# Fitting a minibinder to a charged helical surface

How can a small protein cover exposed hydrophobic side chains while also satisfying the charges around them? This site, on a four helix bundle protein from Spirosomataceae, sets phenylalanine, methionine and isoleucine among lysines, arginines and acidic residues. Burying nonpolar surface generally pays, but taking water from a charge is costly unless a partner replaces it.

Target sequence: MNDSTPSKTQDEFAEMLFQRIKSFGLRCIPVCDNLFQKSLSAKNIAGQLVRSSASSVANYRAARRSRSSKEFFAKLSIVIEELDESLFWLEYSIDANFHQESKLKNLIDEGSEILKILSKSRKTVGDALQRKNNLPD

Starting binder, 90 residues: MSEEDLRRLLAAMEKDAAKIEALGARAPKQHSESLAQYANLLLQETGDEELGRALKRFFVAYKGPDAEARIKRAKELVAAGRRALRRHLQ

Predicted complex (target, then binder):
């Protein structure tokens, strides 16, 4: 693969992934709205979920504008952490009996798939950075 | 990526292509999106030209309305991925 000339193709894949992350975040909104109307603990979960899911979207958008692989790796790590936190709060809401597993299964599965893609992408960038630097470790 | 990581990428592609074939026109587009994204990761690792061409053809079919074209190109993409991995591991 050629990074310099076919950047249009890489941008298309990044846009596809951004739209998936954004769609995941938007699908979390009705979950948060439902939680917000329940108990104080459910309201706190809703606040955490809306923050983490929105943050994953915003940080991936920012990661796409990175000017170096090192910057991209760092920002991608933030996206992964925020998406993983979103999955935690979704699963926690099920464990707390605020939502049925069957209602959230597809959303959780999609978030998990996105997380796998991001994790593999970060690993690829990290491996390339290690090869370029060839520094003590 | 390790050899095992690359084999897991190919397995993920095979899983998505199987779902695209089984569900046809009703397949959620996330299976096609995941397939394309996993194939792109494999392409980044191998640099395989055949895989790159298969991925471009799949992406065109993904954007179009024809489910049978998507199934055909998904199968071709997996086959190209399998060959790319085999060549890479030589």
């Amino acid at each position: 693969m050629n990074d310099s000339t076919p950047s249009k193709t890489q941008d298309e894949f990044a846009e596809m992934l951004f739209q998936r992350i954004k769609s995941f975040g938007l699908r979390c909104i009705p979950v948060c709205d439902n939680l917000f109307q329940k108990s104080l603990s459910a309201k706190n979960i809703a606040g955490q979920l809306v923050r983490s899911s929105a943050s994953s979207v915003a940080n991936y958008r920012a990661a796409r504008r990175s000017r170096s692989s090192k910057e991209f790796f760092a920002k991608l790590s933030i996206v992964i952490e925020e998406l993983d936190e979103s999955l935690f709060w979704l699963e926690y809401s099920i464990d707390a009996n605020f939502h049925q597993e069957s209602k959230l299964k597809n959303l959780i599965d999609e978030g998990s798939e996105i997380l796998k893609i991001l994790s593999k992408s970060r690993k690829t960038v990290g491996d390339a950075l290690q090869r370029k630097n060839n520094l003590p470790d | 990526m390790s050899e095992e990581d690359l084999r897991r990428l190919l397995a993920a592609m095979e899983k998505d292509a199987a779902k695209i074939e089984a569900l046809g026109a009703r397949a959620p587009k996330q299976h096609s999106e995941s397939l394309a994204q996993y194939a792109n990761l494999l392409l980044q690792e191998t640099g395989d030209e055949e895989l790159g061409r298969a991925l471009k053809r799949f992406f065109v079919a993904y954007k179009g309305p024809d489910a049978e074209a998507r199934i055909k190109r998904a199968k071709e993409l997996v086959a190209a991925g399998r060959r790319a991995l085999r060549r890479h591991l030589q």

Nothing here is measured: the structures are predictions, and every statement about binding is inferred from them.

At the start, binder helix 1 faces target Glu113, Lys120 and Lys123. Helix 2 crosses the middle of the site, including target Arg20 and Ile117, and helix 3 covers target Phe13 and Met16. Each candidate is made from the running best and compared with it. Residues belong to the binder unless marked as the target's.

## Helix 1 and the target's lysines

What does Arg8Asp do in helix 1? It is predicted to strengthen binding greatly, and this candidate becomes the running best. Arg8 has no lasting partner, and Asp8 only grazes target Lys120. The likely benefit is electrostatic, since a negative charge replaces a positive one near several target lysines. Elsewhere, Gln30 settles against target Arg20 and Ser34 gains a hydrogen bond to target Glu113.

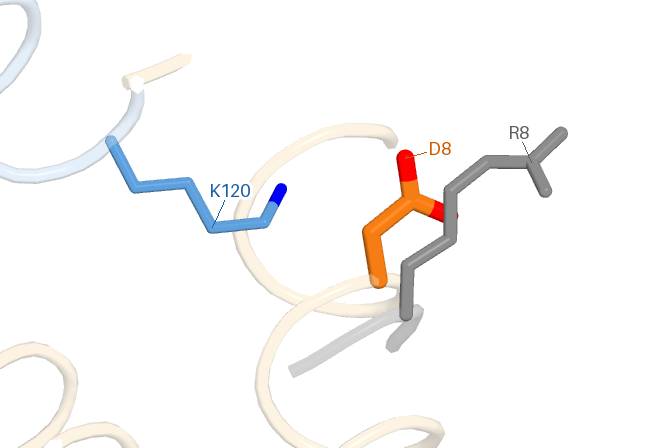
Arg8Asp beside target Lys120, with the old side chain in gray, the new one in orange and the target residue in blue. These views use one predicted model apiece and draw its polar contacts as dashes; the text goes by what most predictions agree on, which may be fewer bonds.

How does Leu9Tyr fare alongside Leu55Lys in helix 3? Predicted binding is sharply reduced. Tyr9 keeps leucine's contact with target Lys120 and adds a hydrogen bond to target Thr124, but Met1 loses its hold on the target. Lys55 gives up the packing that Leu55 makes with target Phe13. Uncovering that ring is a plausible cost, although the paired changes prevent assigning blame.

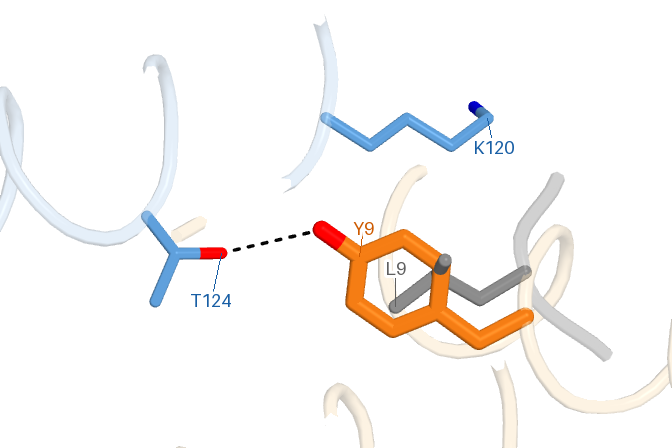
Leu9Tyr with target Lys120 and Thr124.

What about Leu9Arg with Gln30Ile in helix 2? This candidate is far inferior by the score. Arg9 forms hydrogen bonds to target Thr124 and the backbone of target Lys120, yet it brings positive charge to an already positive patch. Ile30 retains little of glutamine's contact with target Arg20. Either effect could matter, as could the lost Met1 contacts and the lost hydrogen bond from Glu45 to target Thr124.

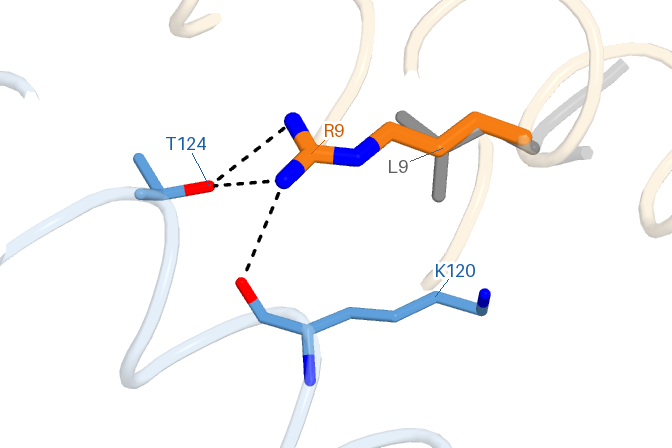
Leu9Arg with target Lys120 and Thr124.

## Helix 2 across the middle of the site

What follows from Gln30Glu and Tyr38His? The calculation strongly disfavors them. Tyr38 donates a hydrogen bond to target Glu113 and lies against target Lys116 and Ile117, while Gln30 rests on target Arg20. Neither replacement holds a steady contact, and the binder shifts position. Histidine may be too short to do tyrosine's combined polar and nonpolar job.

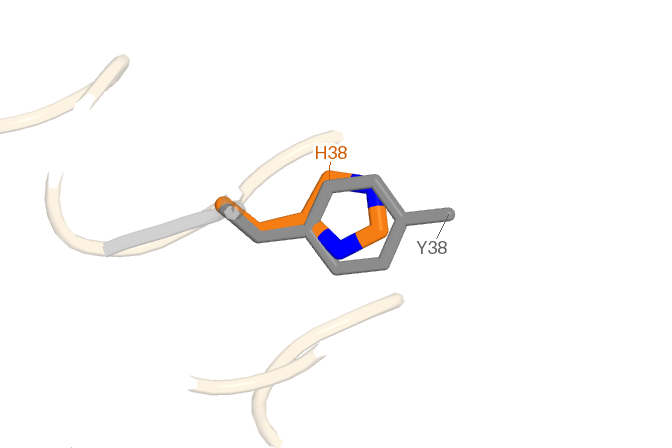
Tyr38His, with the old binder laid onto the new pose and no target residue near enough to draw.

And if Tyr38His is paired with Gln37His? The pair is predicted to weaken binding severely. In the running best, Gln37 fits against target Met16 and Ile117 and hydrogen-bonds to target Arg20. With it and Tyr38 replaced, the binder cannot be placed reliably, so no new contacts can be described. Both His38 candidates suggest that tyrosine matters, though neither isolates it.

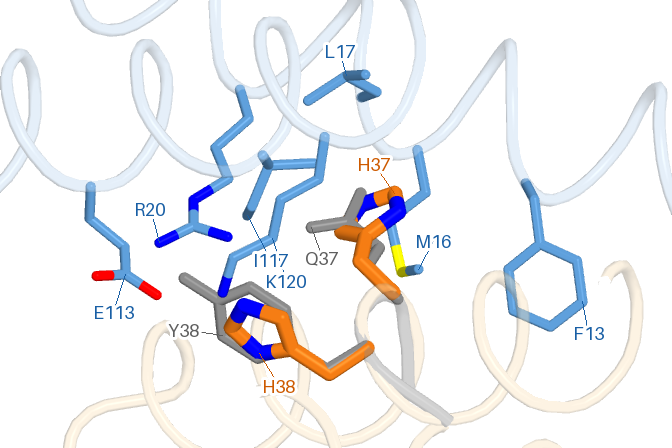
Gln37His and Tyr38His among target Phe13, Met16, Arg20, Glu113 and Ile117.

How does Glu33Asp, which keeps the charge, compare? Predicted binding is reduced. Glu33 lies along target Met16 and Arg20 and forms a salt bridge with the arginine. Asp33, one methylene shorter, still touches target Arg20 but loses the bridge and the methionine contact. Gln30 also leaves the arginine. Reach appears to count here as well as charge.

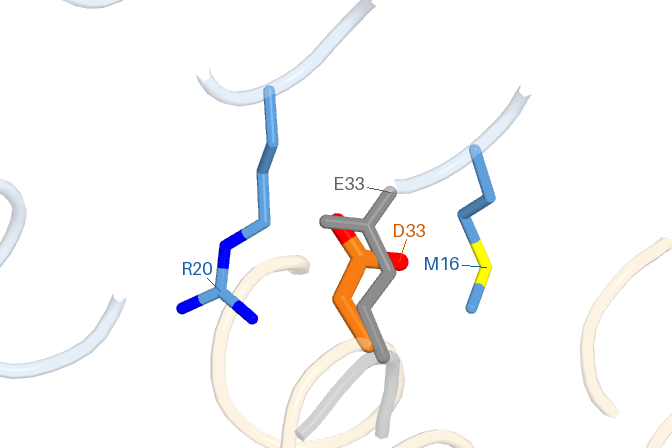
Glu33Asp with target Met16 and Arg20.

## Around target Lys120 and Phe13

What happens when Asp5Gln and Leu9Asp move an acid along helix 1? Predicted binding is essentially unchanged, so the running best still carries only Arg8Asp. Gln5 stays against target Lys123 without aspartate's salt bridge, while Asp9 exchanges leucine's packing for a salt bridge to target Lys120. These effects may cancel. Met1 disengages here too, so its loss alone is unlikely to explain the earlier results at position 9.

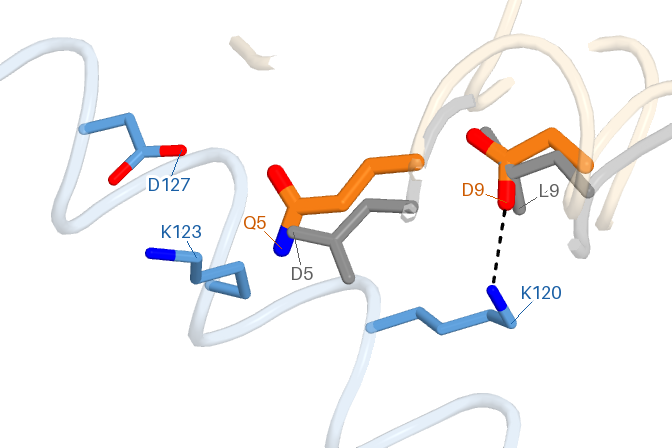
Asp5Gln and Leu9Asp with target Lys120, Lys123 and Asp127.

How do the hydrophobic changes Leu41Ile and Phe59Met perform together? The candidate is superior by the score, and both are carried forward. In helix 2, Ile41 keeps leucine's contact with target Lys120 but not with target Ser121. In helix 3, Met59 covers target Phe13 and Met16 as phenylalanine does. Glu45 gains packing against target Thr124. Flexible methionine may fit more comfortably, but the contacts do not clearly explain the gain or say which change supplies it.

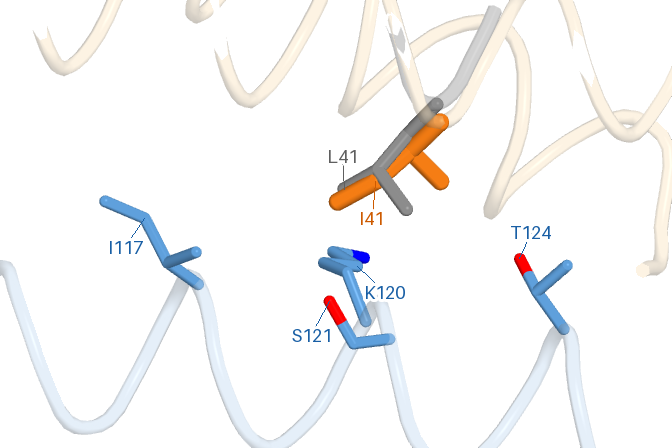
Leu41Ile with target Ile117, Lys120, Ser121 and Thr124.

What comes of Gln37Leu together with the reversal Ile41Leu? The calculation rates this about level with the running best, which stays in place. Leu37 loses glutamine's hydrogen bond, now made to the backbone of target Phe13, but nestles among target Phe13, Met16, Leu17 and Ile117. Leu41 adds contact with target Ser121 and Thr124, and Asp8 pairs with target Lys120. Broader packing may roughly repay the missing hydrogen bond.

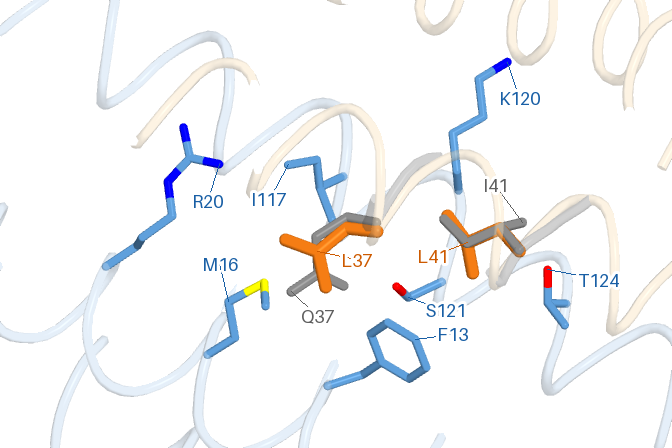
Gln37Leu and Ile41Leu with target Phe13, Met16, Ile117, Lys120, Ser121 and Thr124.

## Helix 3 and the hydrophobic patch

What is the effect of Met59Asp? Predicted binding falls steeply. Met59 shields target Phe13 and Met16, whereas the Asp59 candidate has no dependable bound arrangement. A short carboxylate would be costly to bury against these nonpolar groups, and nearby target Glu12 could repel it.

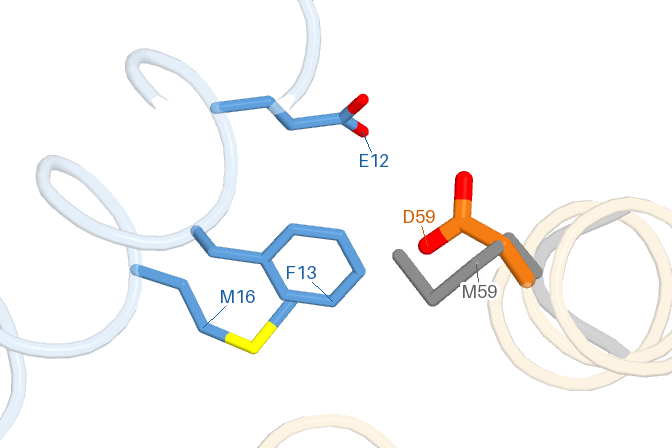
Met59Asp laid onto the earlier design's pose, with target Glu12, Phe13 and Met16.

Where do Met59Trp and Lys63Thr leave the design? They make it much inferior by the score. Trp59 touches target Phe13 and Met16 just as methionine does, but Thr63 finds no partner, and the salt bridge from Lys63 to target Glu12 disappears. That bridge is the visible loss, though tryptophan's bulk may also contribute.

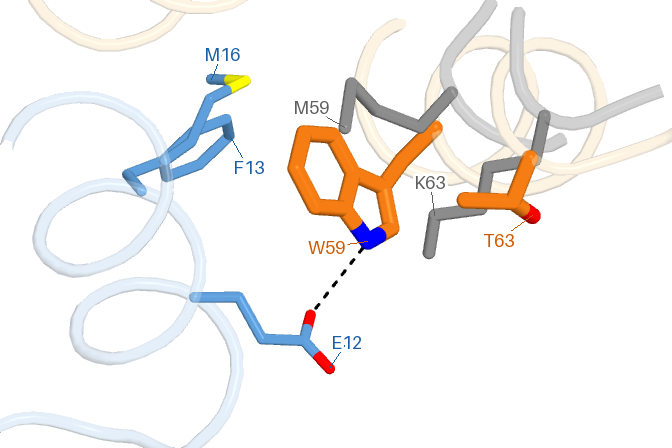
Met59Trp and Lys63Thr with target Glu12, Phe13 and Met16.

## Around target Met16 and Arg20

How does an aromatic ring, introduced by Glu33Trp, suit helix 2? It is heavily disfavored by the calculation. Trp33 preserves packing against target Met16 and Arg20 but cannot form glutamate's salt bridge. Gln37 also switches its hydrogen bond from the backbone of target Phe13 to target Arg20. Taken with Glu33Asp, this suggests that position 33 needs both negative charge and sufficient length.

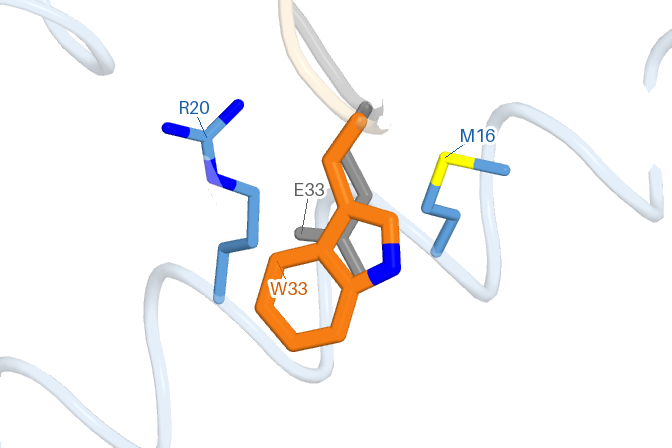
Glu33Trp with target Met16 and Arg20.

What if Asp5Gly and Glu33Ala are combined? A large drop in binding is predicted. In the running best, Asp5 forms salt bridges with target Lys120 and Lys123, and Glu33 with target Arg20. The replacements can make none of these, and the binder's placement becomes uncertain. Glycine may also loosen helix 1. The result agrees with the other changes at position 33 without separating out the role of Asp5.

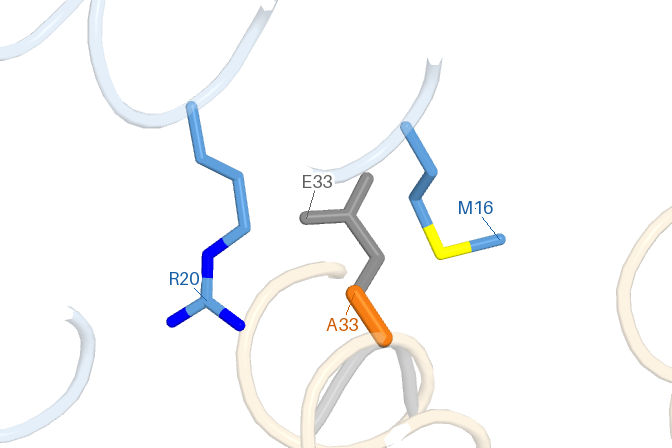
Glu33Ala laid onto the earlier design's pose, with target Met16 and Arg20.

How do Leu9Arg and Ala36Arg fare as a pair? Predicted binding is greatly reduced. Leu9 rests against target Lys120, and Ala36 just brushes target Phe13. No trustworthy complex emerges with the arginines, so any explanation is tentative: Arg9 may be repelled by the target's lysines, while Arg36 may crowd the hydrophobic patch with a long, charged group.

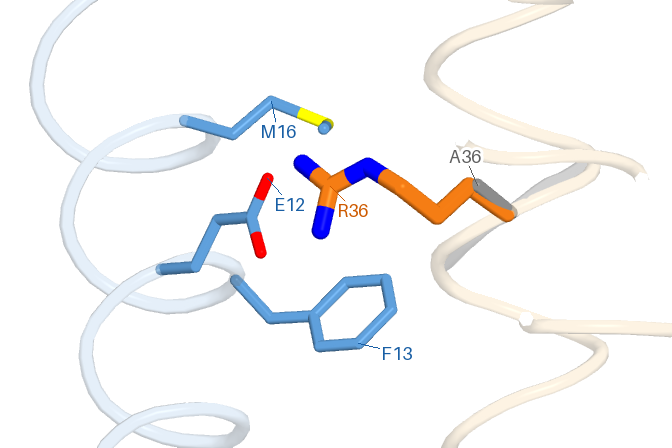
Ala36Arg laid onto the earlier design's pose, with target Glu12, Phe13 and Met16.

What do Gln30Met and Gln37Asn bring? They are predicted to weaken binding substantially. Met30 contacts target Glu113 in place of target Arg20. The shorter Asn37 still reaches target Ile117 but loses target Met16 and the backbone hydrogen bond to target Phe13. Unlike Leu37, it offers no extra packing in exchange, which may account for part of the drop. Ser34 and Tyr38 also lose packing against target Glu113.

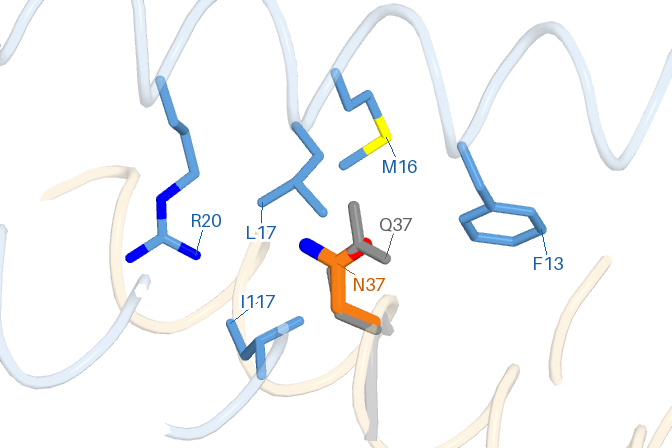
Gln37Asn with target Phe13, Met16, Leu17, Arg20 and Ile117.

## Beside target Glu113 and Lys116

What results from Ala12Ser and Asp16His in helix 1? Predicted binding is improved, and this candidate becomes the running best. Ala12 scarcely reaches target Lys116, whereas the Ser12 hydroxyl hydrogen-bonds to it. Asp16 holds a negative charge close to target Glu113, and His16 replaces that likely repulsion with a hydrogen bond. Asp8 also gains salt bridges to target Lys116 and Lys120. Both changes make chemical sense, but their separate shares are unknown.

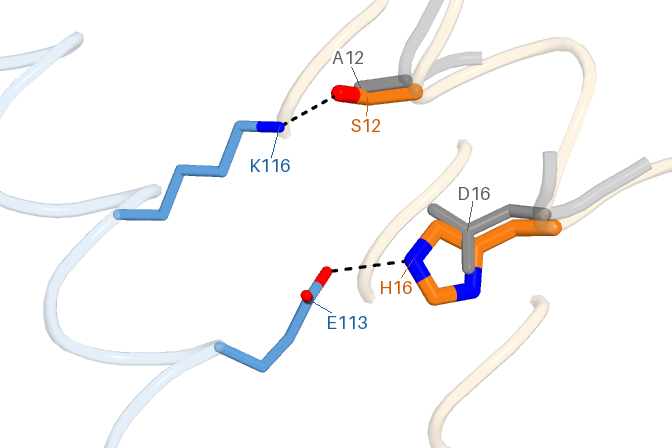
Asp16His and Ala12Ser with target Glu113 and Lys116.

How do the larger side chains of Ser12Gln and Ser34Tyr compare? The calculation disfavors this candidate. Gln12 touches target Lys116 without serine's hydrogen bond. Tyr34 spreads over target Arg20, Glu113 and Ile117 and hydrogen-bonds to target Glu110, but gives up the bonds from Ser34 to target Arg20 and Glu113. The added packing, even with a new salt bridge from Lys15 to target Glu113, apparently does not make up for the small, well-placed hydroxyls.

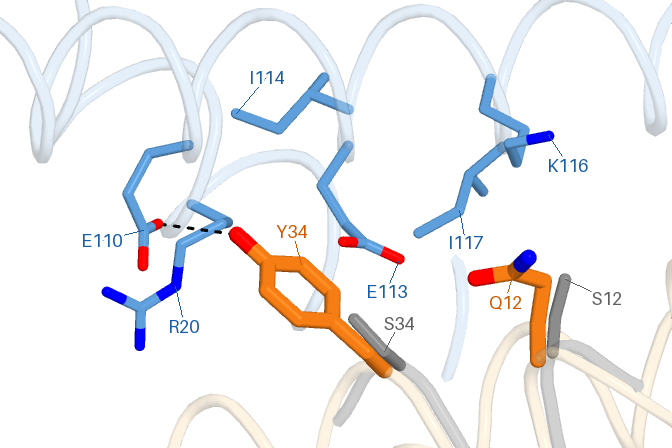
Ser34Tyr and Ser12Gln with target Arg20, Glu110, Glu113, Lys116 and Ile117.

## What this target wants from a binder

The best design overall carries Arg8Asp, Ala12Ser, Asp16His, Leu41Ile and Phe59Met, and its predicted binding is far better than that of the start.

Its sequence: MSEEDLRDLLASMEKHAAKIEALGARAPKQHSESLAQYANILLQETGDEELGRALKRFMVAYKGPDAEARIKRAKELVAAGRRALRRHLQ

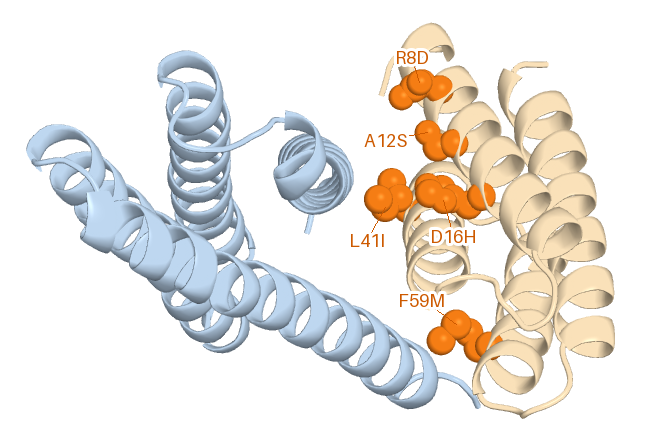
The whole final complex, with the target in pale blue, the binder in pale orange and side chains that differ from the start as orange spheres.

On helix 1, the predictions favor matching the local charge. The clearest case is aspartate at position 8, facing target Lys116 and Lys120. Serine at 12 and histidine at 16 are favored together, as hydrogen-bond partners for target Lys116 and Glu113.

On helix 2, they favor glutamate at 33, long enough to pair with target Arg20. Evidence from paired changes also supports glutamine at 30, a small hydroxyl at 34 and tyrosine at 38. Position 37 accommodates glutamine or leucine, both of which span target Met16 and Ile117, and a branched hydrophobic residue at 41 rests against target Lys120.

On helix 3, the preferred arrangement covers target Phe13 with nonpolar Leu55 and Met59, while Lys63 pairs with target Glu12 alongside.

The predictions argue against shortening or neutralizing Glu33, placing charge on the hydrophobic patch, and putting arginine near the target's lysines. Extra contact is no guarantee of a gain: the favored side chains have the charge and reach to suit the particular target group they face.